Designing a nanobody against a DUF551 protein

A valine in a loop of the target, lying between a glycine and a methionine, is the landmark of this site: several side chains of the starting nanobody gather around it. The target is a DUF551 domain-containing protein from Hyphomicrobiales, possibly just one domain of it. All the structures and binding outcomes here come from computation, and none has been measured.

Target sequence: MPERQPITTAPKDGSRVTVYWTDGDGVMNESLARWDAGDRAWWAYTDSRTQKKIEPTSWRPASSDDEEE

Starting nanobody: QVQLQESGGGVVGPGGSLRLACAFSGRISRILAVAWFRQTPGEERDFVAAIDLDVGSTSYGDFVEGRFTITRDNAKNTVNLQMNFLKPEDTADYYCAAKLRRSLYGTSLYWGQGTQVTVSS

Backbone model:
């Protein structure tokens, strides 16, 4: 399993990576996400049809196991 | 299909201690984080504490003020909340909740049934 890295090291080229963030209540979330250069923001794929702008704190490379589950 | 069961609630005097446990079972590899929330009647649930099961990092609500400690027991598949220096305002129903890895339904929490903590003199 790739280790989590600080979000500052994440690729900002639009490729999909796994990111981590907390809501205002401190509970960790995980999702695939991409950087959008136009918005200058990370967008998470929170379900099969929805993307949500988030402020991640860390990331890791995506893996096929994560996507298949 | 993750199941959560809280235990350890009860009645204590001010300044007392309690240890809550959240036992989880089922598809436990799907659990990213476990958290505790509390609720008093007529109010929204307040965040108490959370632990990230991958890296072990923890977070706490501001009102905790260092009095509670969340820990994980991998051997028992439990997450515990040690509650020290309890105050009457800590009186509430305490709920364990799980955050699953990537879900088709977003970032919803899965809840246990709750355990009552009462602090009275």
């Amino acid at each position: 399993m790739p280790e989590r890295q600080p979000i500052t090291t994440a690729p900002k080229d639009g490729s999909r990576v796994t990111v981590y963030w907390t809501d205002g209540d401190g509970v960790m979330n995980e999702s695939l996400a991409r950087w959008d250069a136009g918005d200058r923001a990370w967008w998470a794929y929170t379900d099969s049809r929805t993307q949500k702008k988030i402020e991640p704190t860390s990331w890791r490379p995506a893996s096929s196991d994560d996507e298949e589950e | 299909q993750v199941q959560l069961q809280e235990s350890g609630g009860g009645v204590v005097g001010p300044g007392g201690s309690l240890r809550l446990a959240c036992a989880f079972s089922g598809r436990i590899s799907r659990i990213l984080a476990v958290a505790w929330f509390r609720q008093t009647p007529g109010e929204e649930r307040d965040f108490v504490a959370a632990i990230d099961l991958d890296v072990g990092s923890t977070s706490y609500g501001d009102f905790v003020e260092g009095r509670f400690t969340i820990t994980r027991d991998n051997a028992k598949n439990t997450v515990n909340l040690q509650m020290n220096f309890l105050k009457p305002e800590d009186t509430a129903d305490y709920y364990c909740a799980a955050k699953l890895r990537r879900s088709l339904y977003g970032t919803s929490l899965y809840w246990g049934q709750g355990t009552q903590v009462t602090v009275s003199s």

Numbering is sequential along each chain, without an antibody scheme. Target residues are always labelled as such, and all others belong to the binder. The valine is target V27, contacted by framework F37 and F47, by A50 in CDR2 and by K99 in CDR3. Each variant is built on the working design, the best so far, and compared with it.

1. Relative to the starting design, R30Y/L32F/V55I/R101E is predicted to bind far worse. In CDR1, R30 rests against target E69, and L32 against target Y20, M28, N29 and E30. V55 touches target R4, while R101 forms a salt bridge with target E30. The variant has no reliable pose. Glutamate at 101 could turn attraction into repulsion, but the four substitutions cannot be separated.

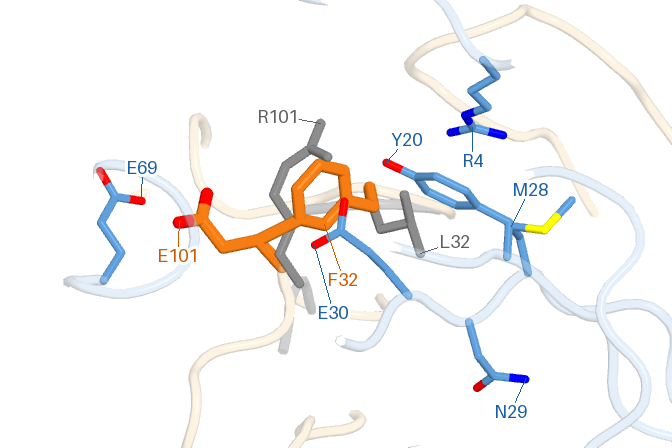
L32F and R101E laid onto the earlier pose, with old side chains gray, new ones orange and target residues, including Y20, M28 and E30, blue. The close-ups each come from a single predicted structure, whose polar contacts are dashed; the description keeps to bonds found in a majority of the models.

2. The predicted effect of R30D/L32I/R102K/T107V on binding is strongly unfavorable. In CDR3, R102 lies against target S31 and L32, and T107 against target W21 and N29. Aspartate at 30 might repel target E69, and isoleucine might fit differently from leucine, but no dependable pose emerges to test either idea.

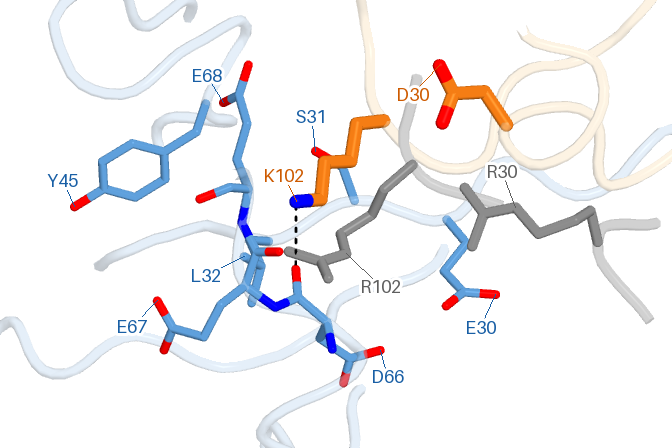
R102K and R30D with target E30, S31, L32 and D66.

3. The prediction places R102G about level with the working design, which is kept. Glycine gives up the packing on target S31 and L32, but its backbone hydrogen-bonds to target E30, and L104 now reaches target T46 and D47. The arginine side chain appears dispensable.

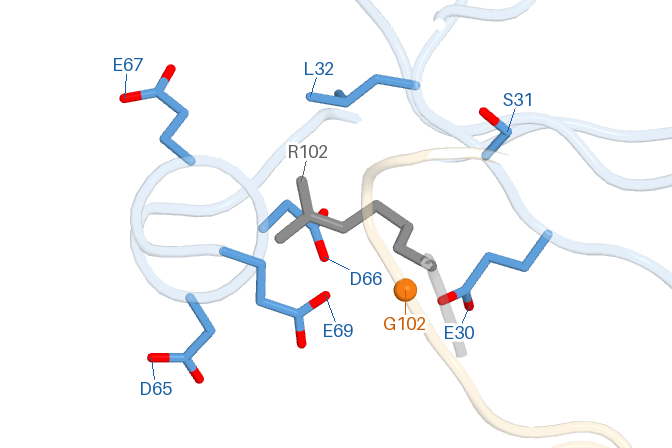
R102G with target E30, S31 and L32.

4. For K99G, the computed verdict is strongly destabilizing for binding. The lysine lies against target V27 and hydrogen-bonds to target N29. Glycine can do neither, and the complex cannot be placed with confidence. This lone substitution suggests that a long polar side chain here anchors CDR3.

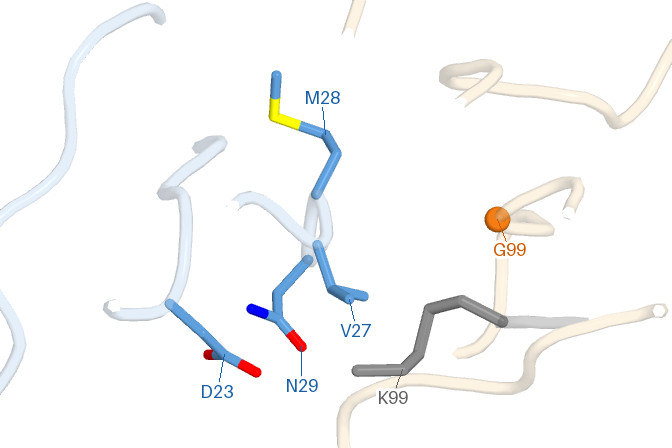
K99G with target D23, V27, M28 and N29.

5. Introducing R30L/A35Y/A50K/R102Y is expected to lower binding greatly. A50 sits against target V27, and A35 grazes it. Replacing both with large residues may crowd out the valine, although with four substitutions and no trustworthy pose this remains an inference.

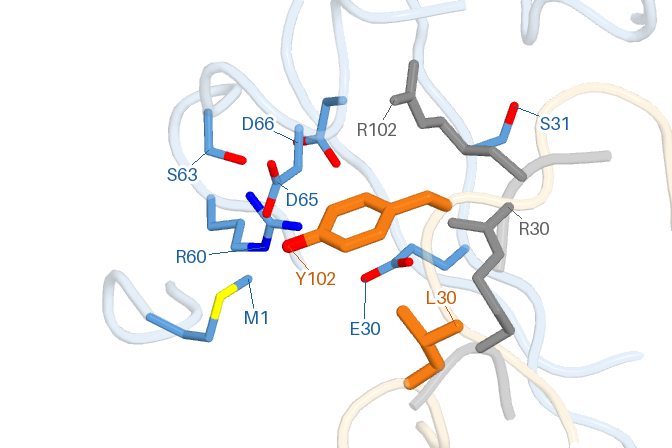
R102Y and R30L with target E30, S31, R60 and D66.

6. D54Y/S59N/K99S/G106F is, by prediction, a much worse binder. It alters four polar contacts: the salt bridge from D54 to target R4, and hydrogen bonds from S59 to the target G26 backbone, from K99 to target N29, and between the backbones of G106 and target T46. No pose is convincing. Given variant 4, shortening K99 may be damaging enough by itself.

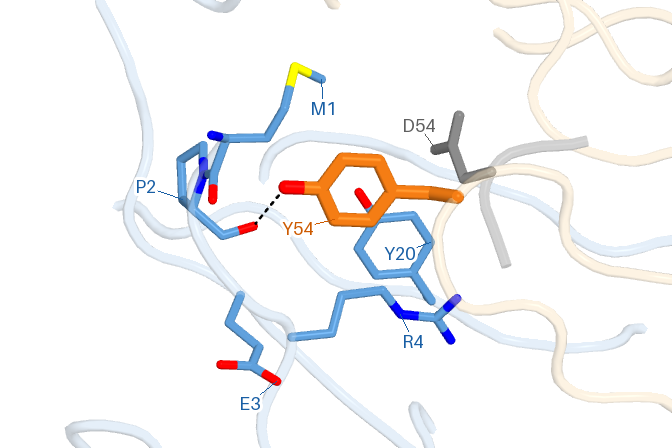
D54Y with target M1, R4 and Y20.

7. Relative to the working design, R102Q is predicted to bind about the same, and it is not adopted. Glutamine keeps the packing on target S31 and L32 and adds a hydrogen bond from its backbone to target E30. Again, position 102 seems not to need a positive charge.

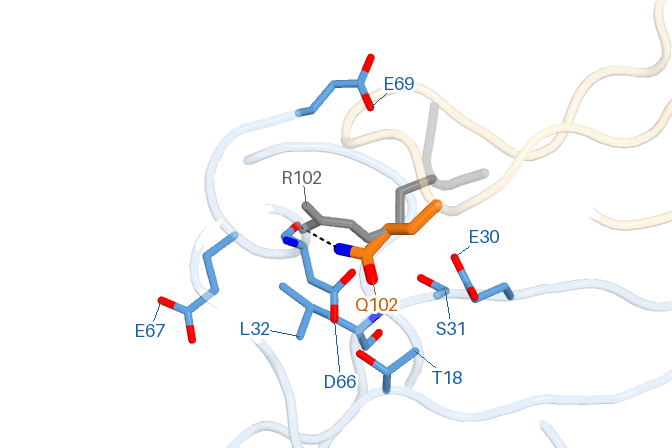
R102Q with target E30, S31 and L32.

8. The computed effect of R30F/G106Y on binding is unfavorable. Aromatic rings replace the arginine beside target E69 and the glycine whose backbone pairs with target T46. The pose becomes uncertain. Tyrosine may be too large at 106, but losing the arginine could also matter.

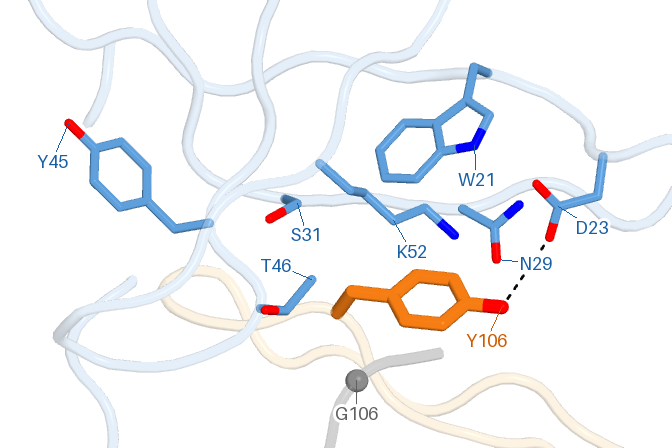
G106Y with target W21, S31, Y45 and T46.

9. Modelling places L32F/R102G below the working design, and yields no reliable pose. Since R102G alone is about neutral, suspicion falls on L32F. Leucine nestles among target Y20, M28, N29 and E30, where a broader, rigid ring may fit poorly.

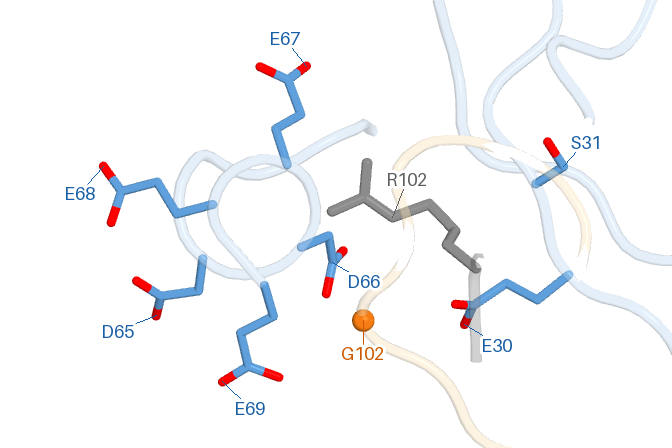
R102G laid onto the earlier pose, with target E30, S31 and D66.

10. For D54V/V55I, the predicted verdict is strongly destabilizing for binding. Both CDR2 residues contact target R4, and the variant finds no credible pose. Valine relieves the like-charge approach of D54 to target E30, but it also removes the salt bridge, plausibly the greater loss. V55I may contribute too.

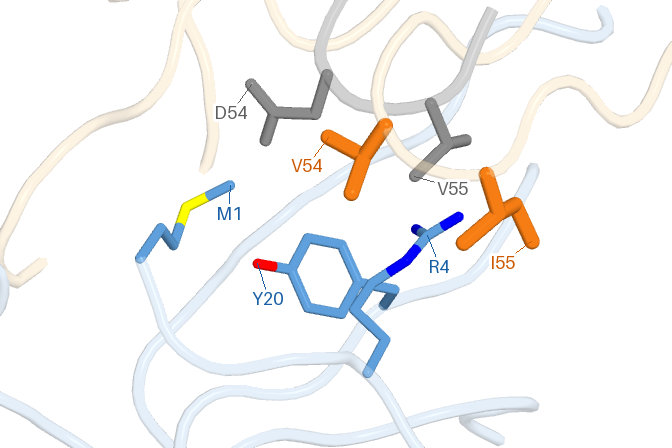
D54V and V55I with target M1, R4 and Y20.

11. Introducing K99R/R102Y is expected to raise binding, and this becomes the working design. R99 trades packing on target V27 for packing on target N29, keeps the hydrogen bond to N29, and adds a salt bridge with target D23. Y102 retains the contacts with target S31 and L32, extends to target Y45 and D66, and hydrogen-bonds through its backbone to target E30. Either substitution could account for the gain.

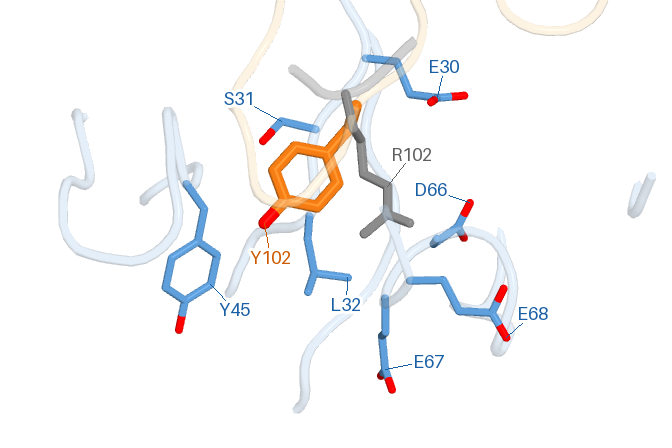
R102Y with target E30, S31, L32, Y45 and D66.

12. D54E is, by prediction, a better binder, and it is carried forward. Aspartate pairs with target R4 but sits close to the negative target E30. Glutamate packs against target R4, forms salt bridges with both it and target R60, and escapes that repulsion. One extra methylene apparently puts the same charge in a better place.

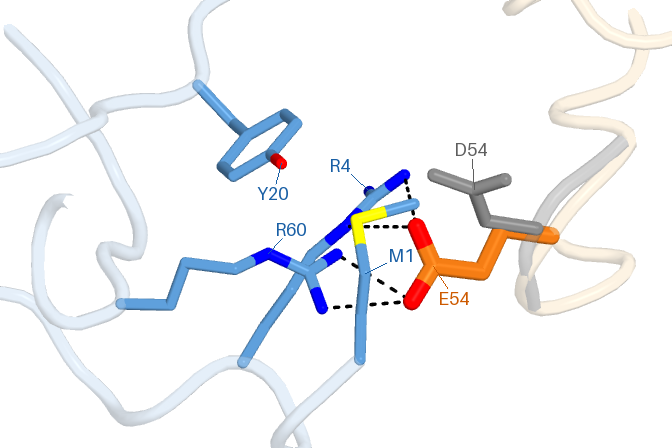
D54E with target R4, Y20 and R60.

13. Relative to the working design, D52S/V55A/R99F/Y102D is predicted to bind far worse. It removes the salt bridge from D52 to target R4 and the hydrogen bond from R99 to target N29, and it puts an acid near target E30. V55 only brushes target R4. With no secure pose, the blame cannot be assigned.

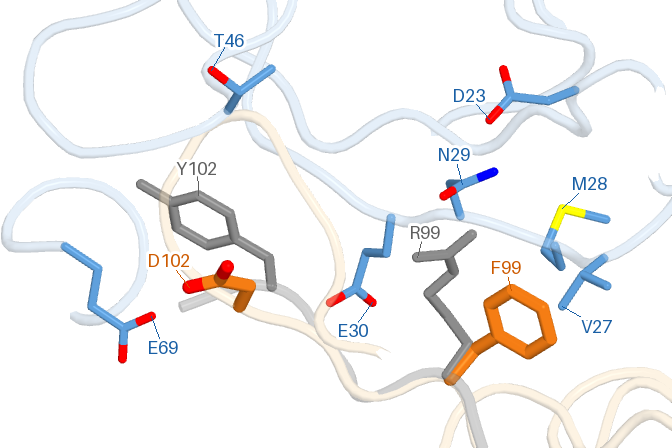
Y102D and R99F laid onto the earlier pose, with target D23, N29 and E30.

14. The modelled effect of V55Q/R101Y on binding is strongly unfavorable. Q55 makes fuller contact with target R4, and Y105 gains target Y45, T46 and D47. However, position 101 keeps target M1 while losing target E30, and binder L32 lets go of target N29 and E30. Loosening the hold on this strand may outweigh the additions.

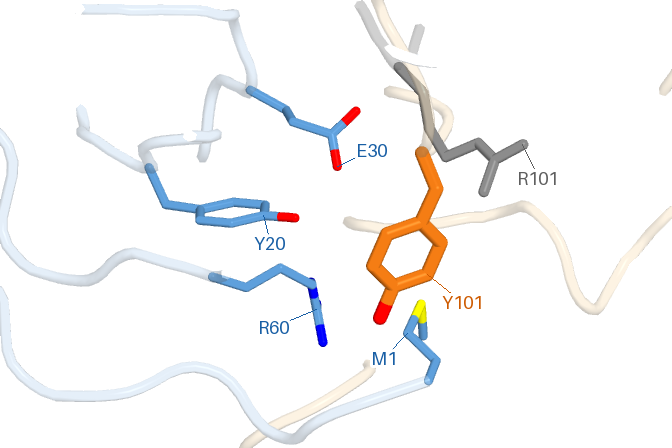
R101Y with target M1, E30 and R60.

15. The prediction places R99K/S103R below the working design. K99 keeps the hydrogen bond to target N29 but packs on target V27 instead. Whereas S103 has no steady contact, R103 lies against target L32 and pairs with its backbone. Meanwhile Y102 loses that leucine, and A35 loses target V27. The result fits a preference for arginine at 99 without isolating it.

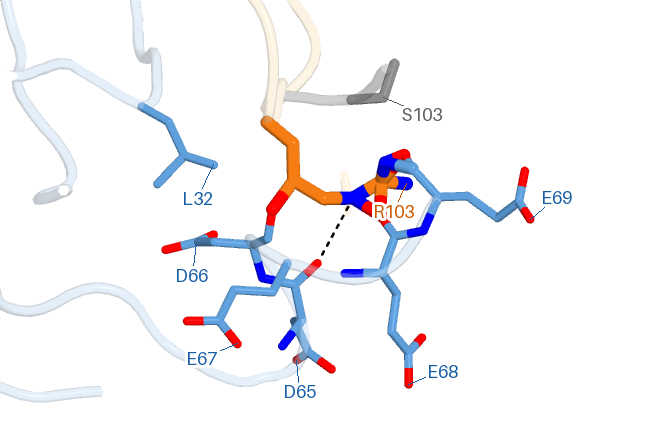
S103R with target L32, D65 and D66.

16. For V34M/Y102G/L104R/G106V, the computed verdict is stabilizing for binding, and all four enter the working design. Position 34 has no steady contact before or after. G102 sheds the tyrosine's packing but keeps the backbone bond to target E30. Positions 104 and 106, previously marginal, now engage. R104 touches target D66 and hydrogen-bonds through its backbone to target S31 and the target L32 backbone. V106 packs against target W21 and T46, while its backbone bonds to target S31 and the target Y45 backbone. Y105 gains target Y45 and T46. A closer seating of CDR3 seems to outweigh the new approach of R101 to positively charged target R60.

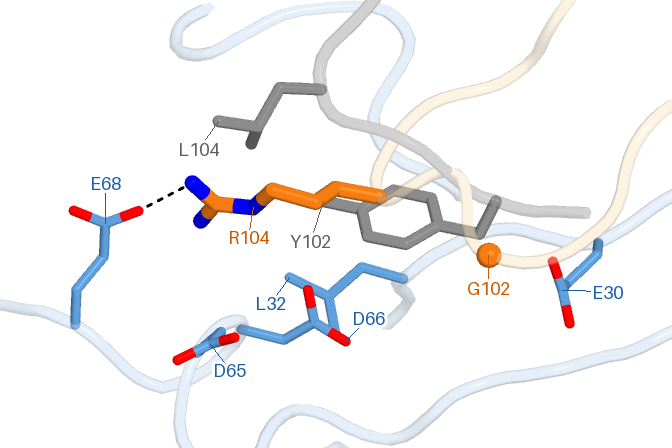
L104R and Y102G, with the old binder laid onto the new pose, near target E30, L32 and D66.

17. Introducing E54T/R99Q/G102R/Y105R is expected to lower binding greatly. The pose shifts. T54 keeps contact with target R4 through packing and a hydrogen bond, but both salt bridges disappear. Q99 leaves target N29 for target G26 and M28, and R102 has no steady partner. R105 gives up the tyrosine's packing along target Y45 to S48 for a backbone bond to target E30. The new contacts apparently cannot replace so many lost anchors.

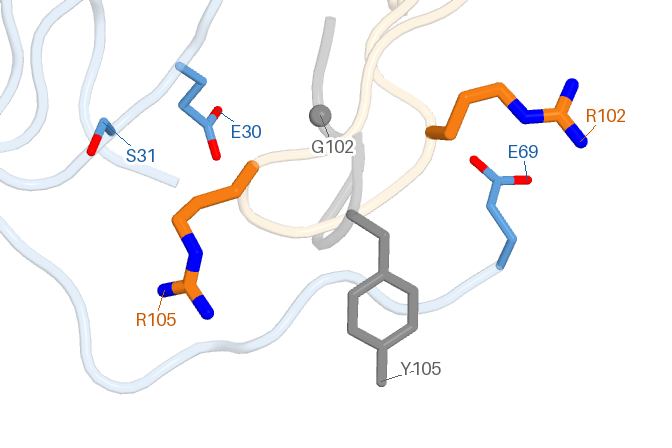
Y105R and G102R, with the old binder laid onto the new pose, near target E30, S31 and E69.

18. V106G is, by prediction, a worse binder. Glycine loses the packing on target W21 and T46, along with the backbone bonds to target S31 and Y45. This isolates one part of variant 16. Valine probably both fills space and holds the backbone in position for hydrogen bonding.

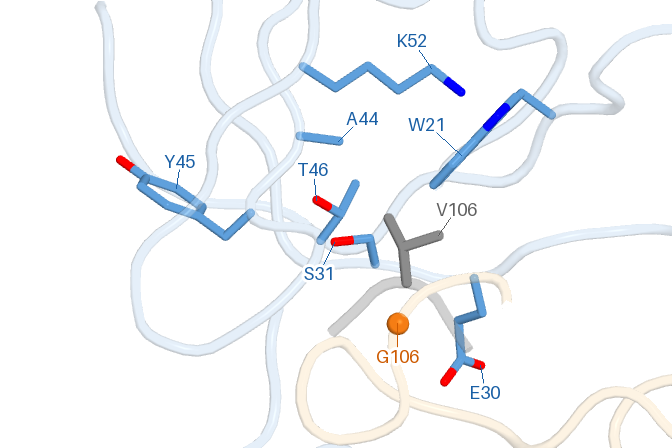
V106G with target W21, S31, Y45 and T46.

19. Relative to the working design, E54D/V106G is predicted to bind far worse. D54 keeps the salt bridge with target R4, loses target R60, and again sits near target E30. G106 makes only a backbone bond with target T46, and Y105 loses its packing on target Y45 and T46. The drop exceeds that for V106G alone, supporting the advantage of glutamate in variant 12.

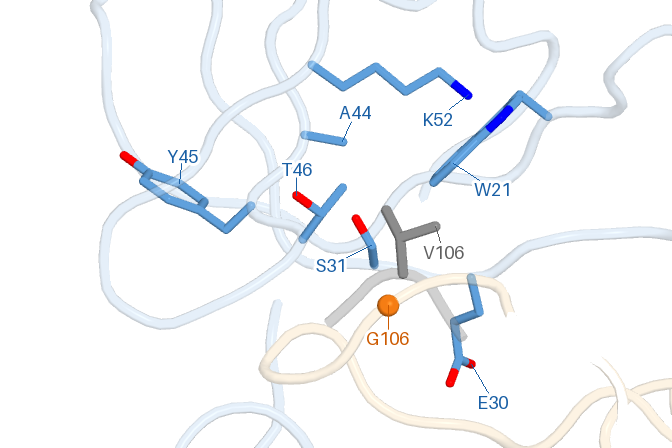
V106G with target W21, Y45 and T46.

The best design overall is variant 16, which differs from the start by V34M/D54E/K99R/R102G/L104R/G106V. It is predicted to bind far better than the starting nanobody, with moderate confidence in the modelled interface.

Final sequence: QVQLQESGGGVVGPGGSLRLACAFSGRISRILAMAWFRQTPGEERDFVAAIDLEVGSTSYGDFVEGRFTITRDNAKNTVNLQMNFLKPEDTADYYCAARLRGSRYVTSLYWGQGTQVTVSS

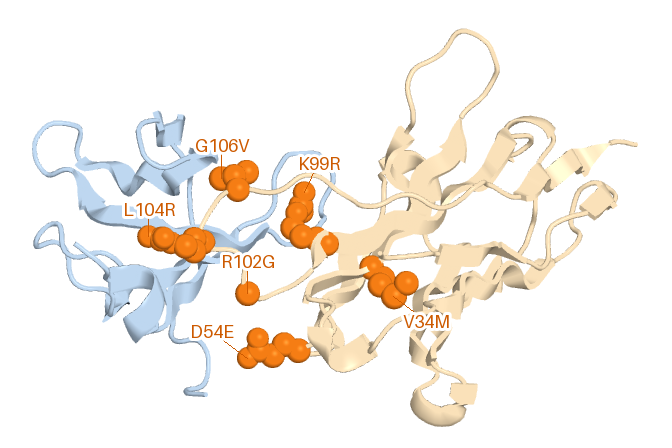
The whole final complex, with the target pale blue, the binder pale orange and the side chains that differ from the start as orange spheres.

The predictions favor a binder that surrounds target V27 with F37, F47 and small residues at 35 and 50, and keeps leucine at 32 against target Y20 and M28 to E30. They favor acids facing target R4, with D52 retained and a glutamate at 54 long enough to reach target R60. Position 99 wants a long basic side chain that hydrogen-bonds to target N29, and position 106 a compact hydrophobic one, valine, against target W21 and T46. The single substitutions at 54, 99 and 106 give the firmest evidence.

The favored CDR3 also makes backbone hydrogen bonds along target E30 to L32, with R104 by target D66 and Y105 across target Y45 to S48. Position 102 accepts several side chains. The predictions argue against glycine at 99 or 106 and against shortening or neutralizing E54. More tentatively, since these come only in combinations, they disfavor aromatic rings at 32 and 106, bulk beside target V27, and replacing R30 or R101.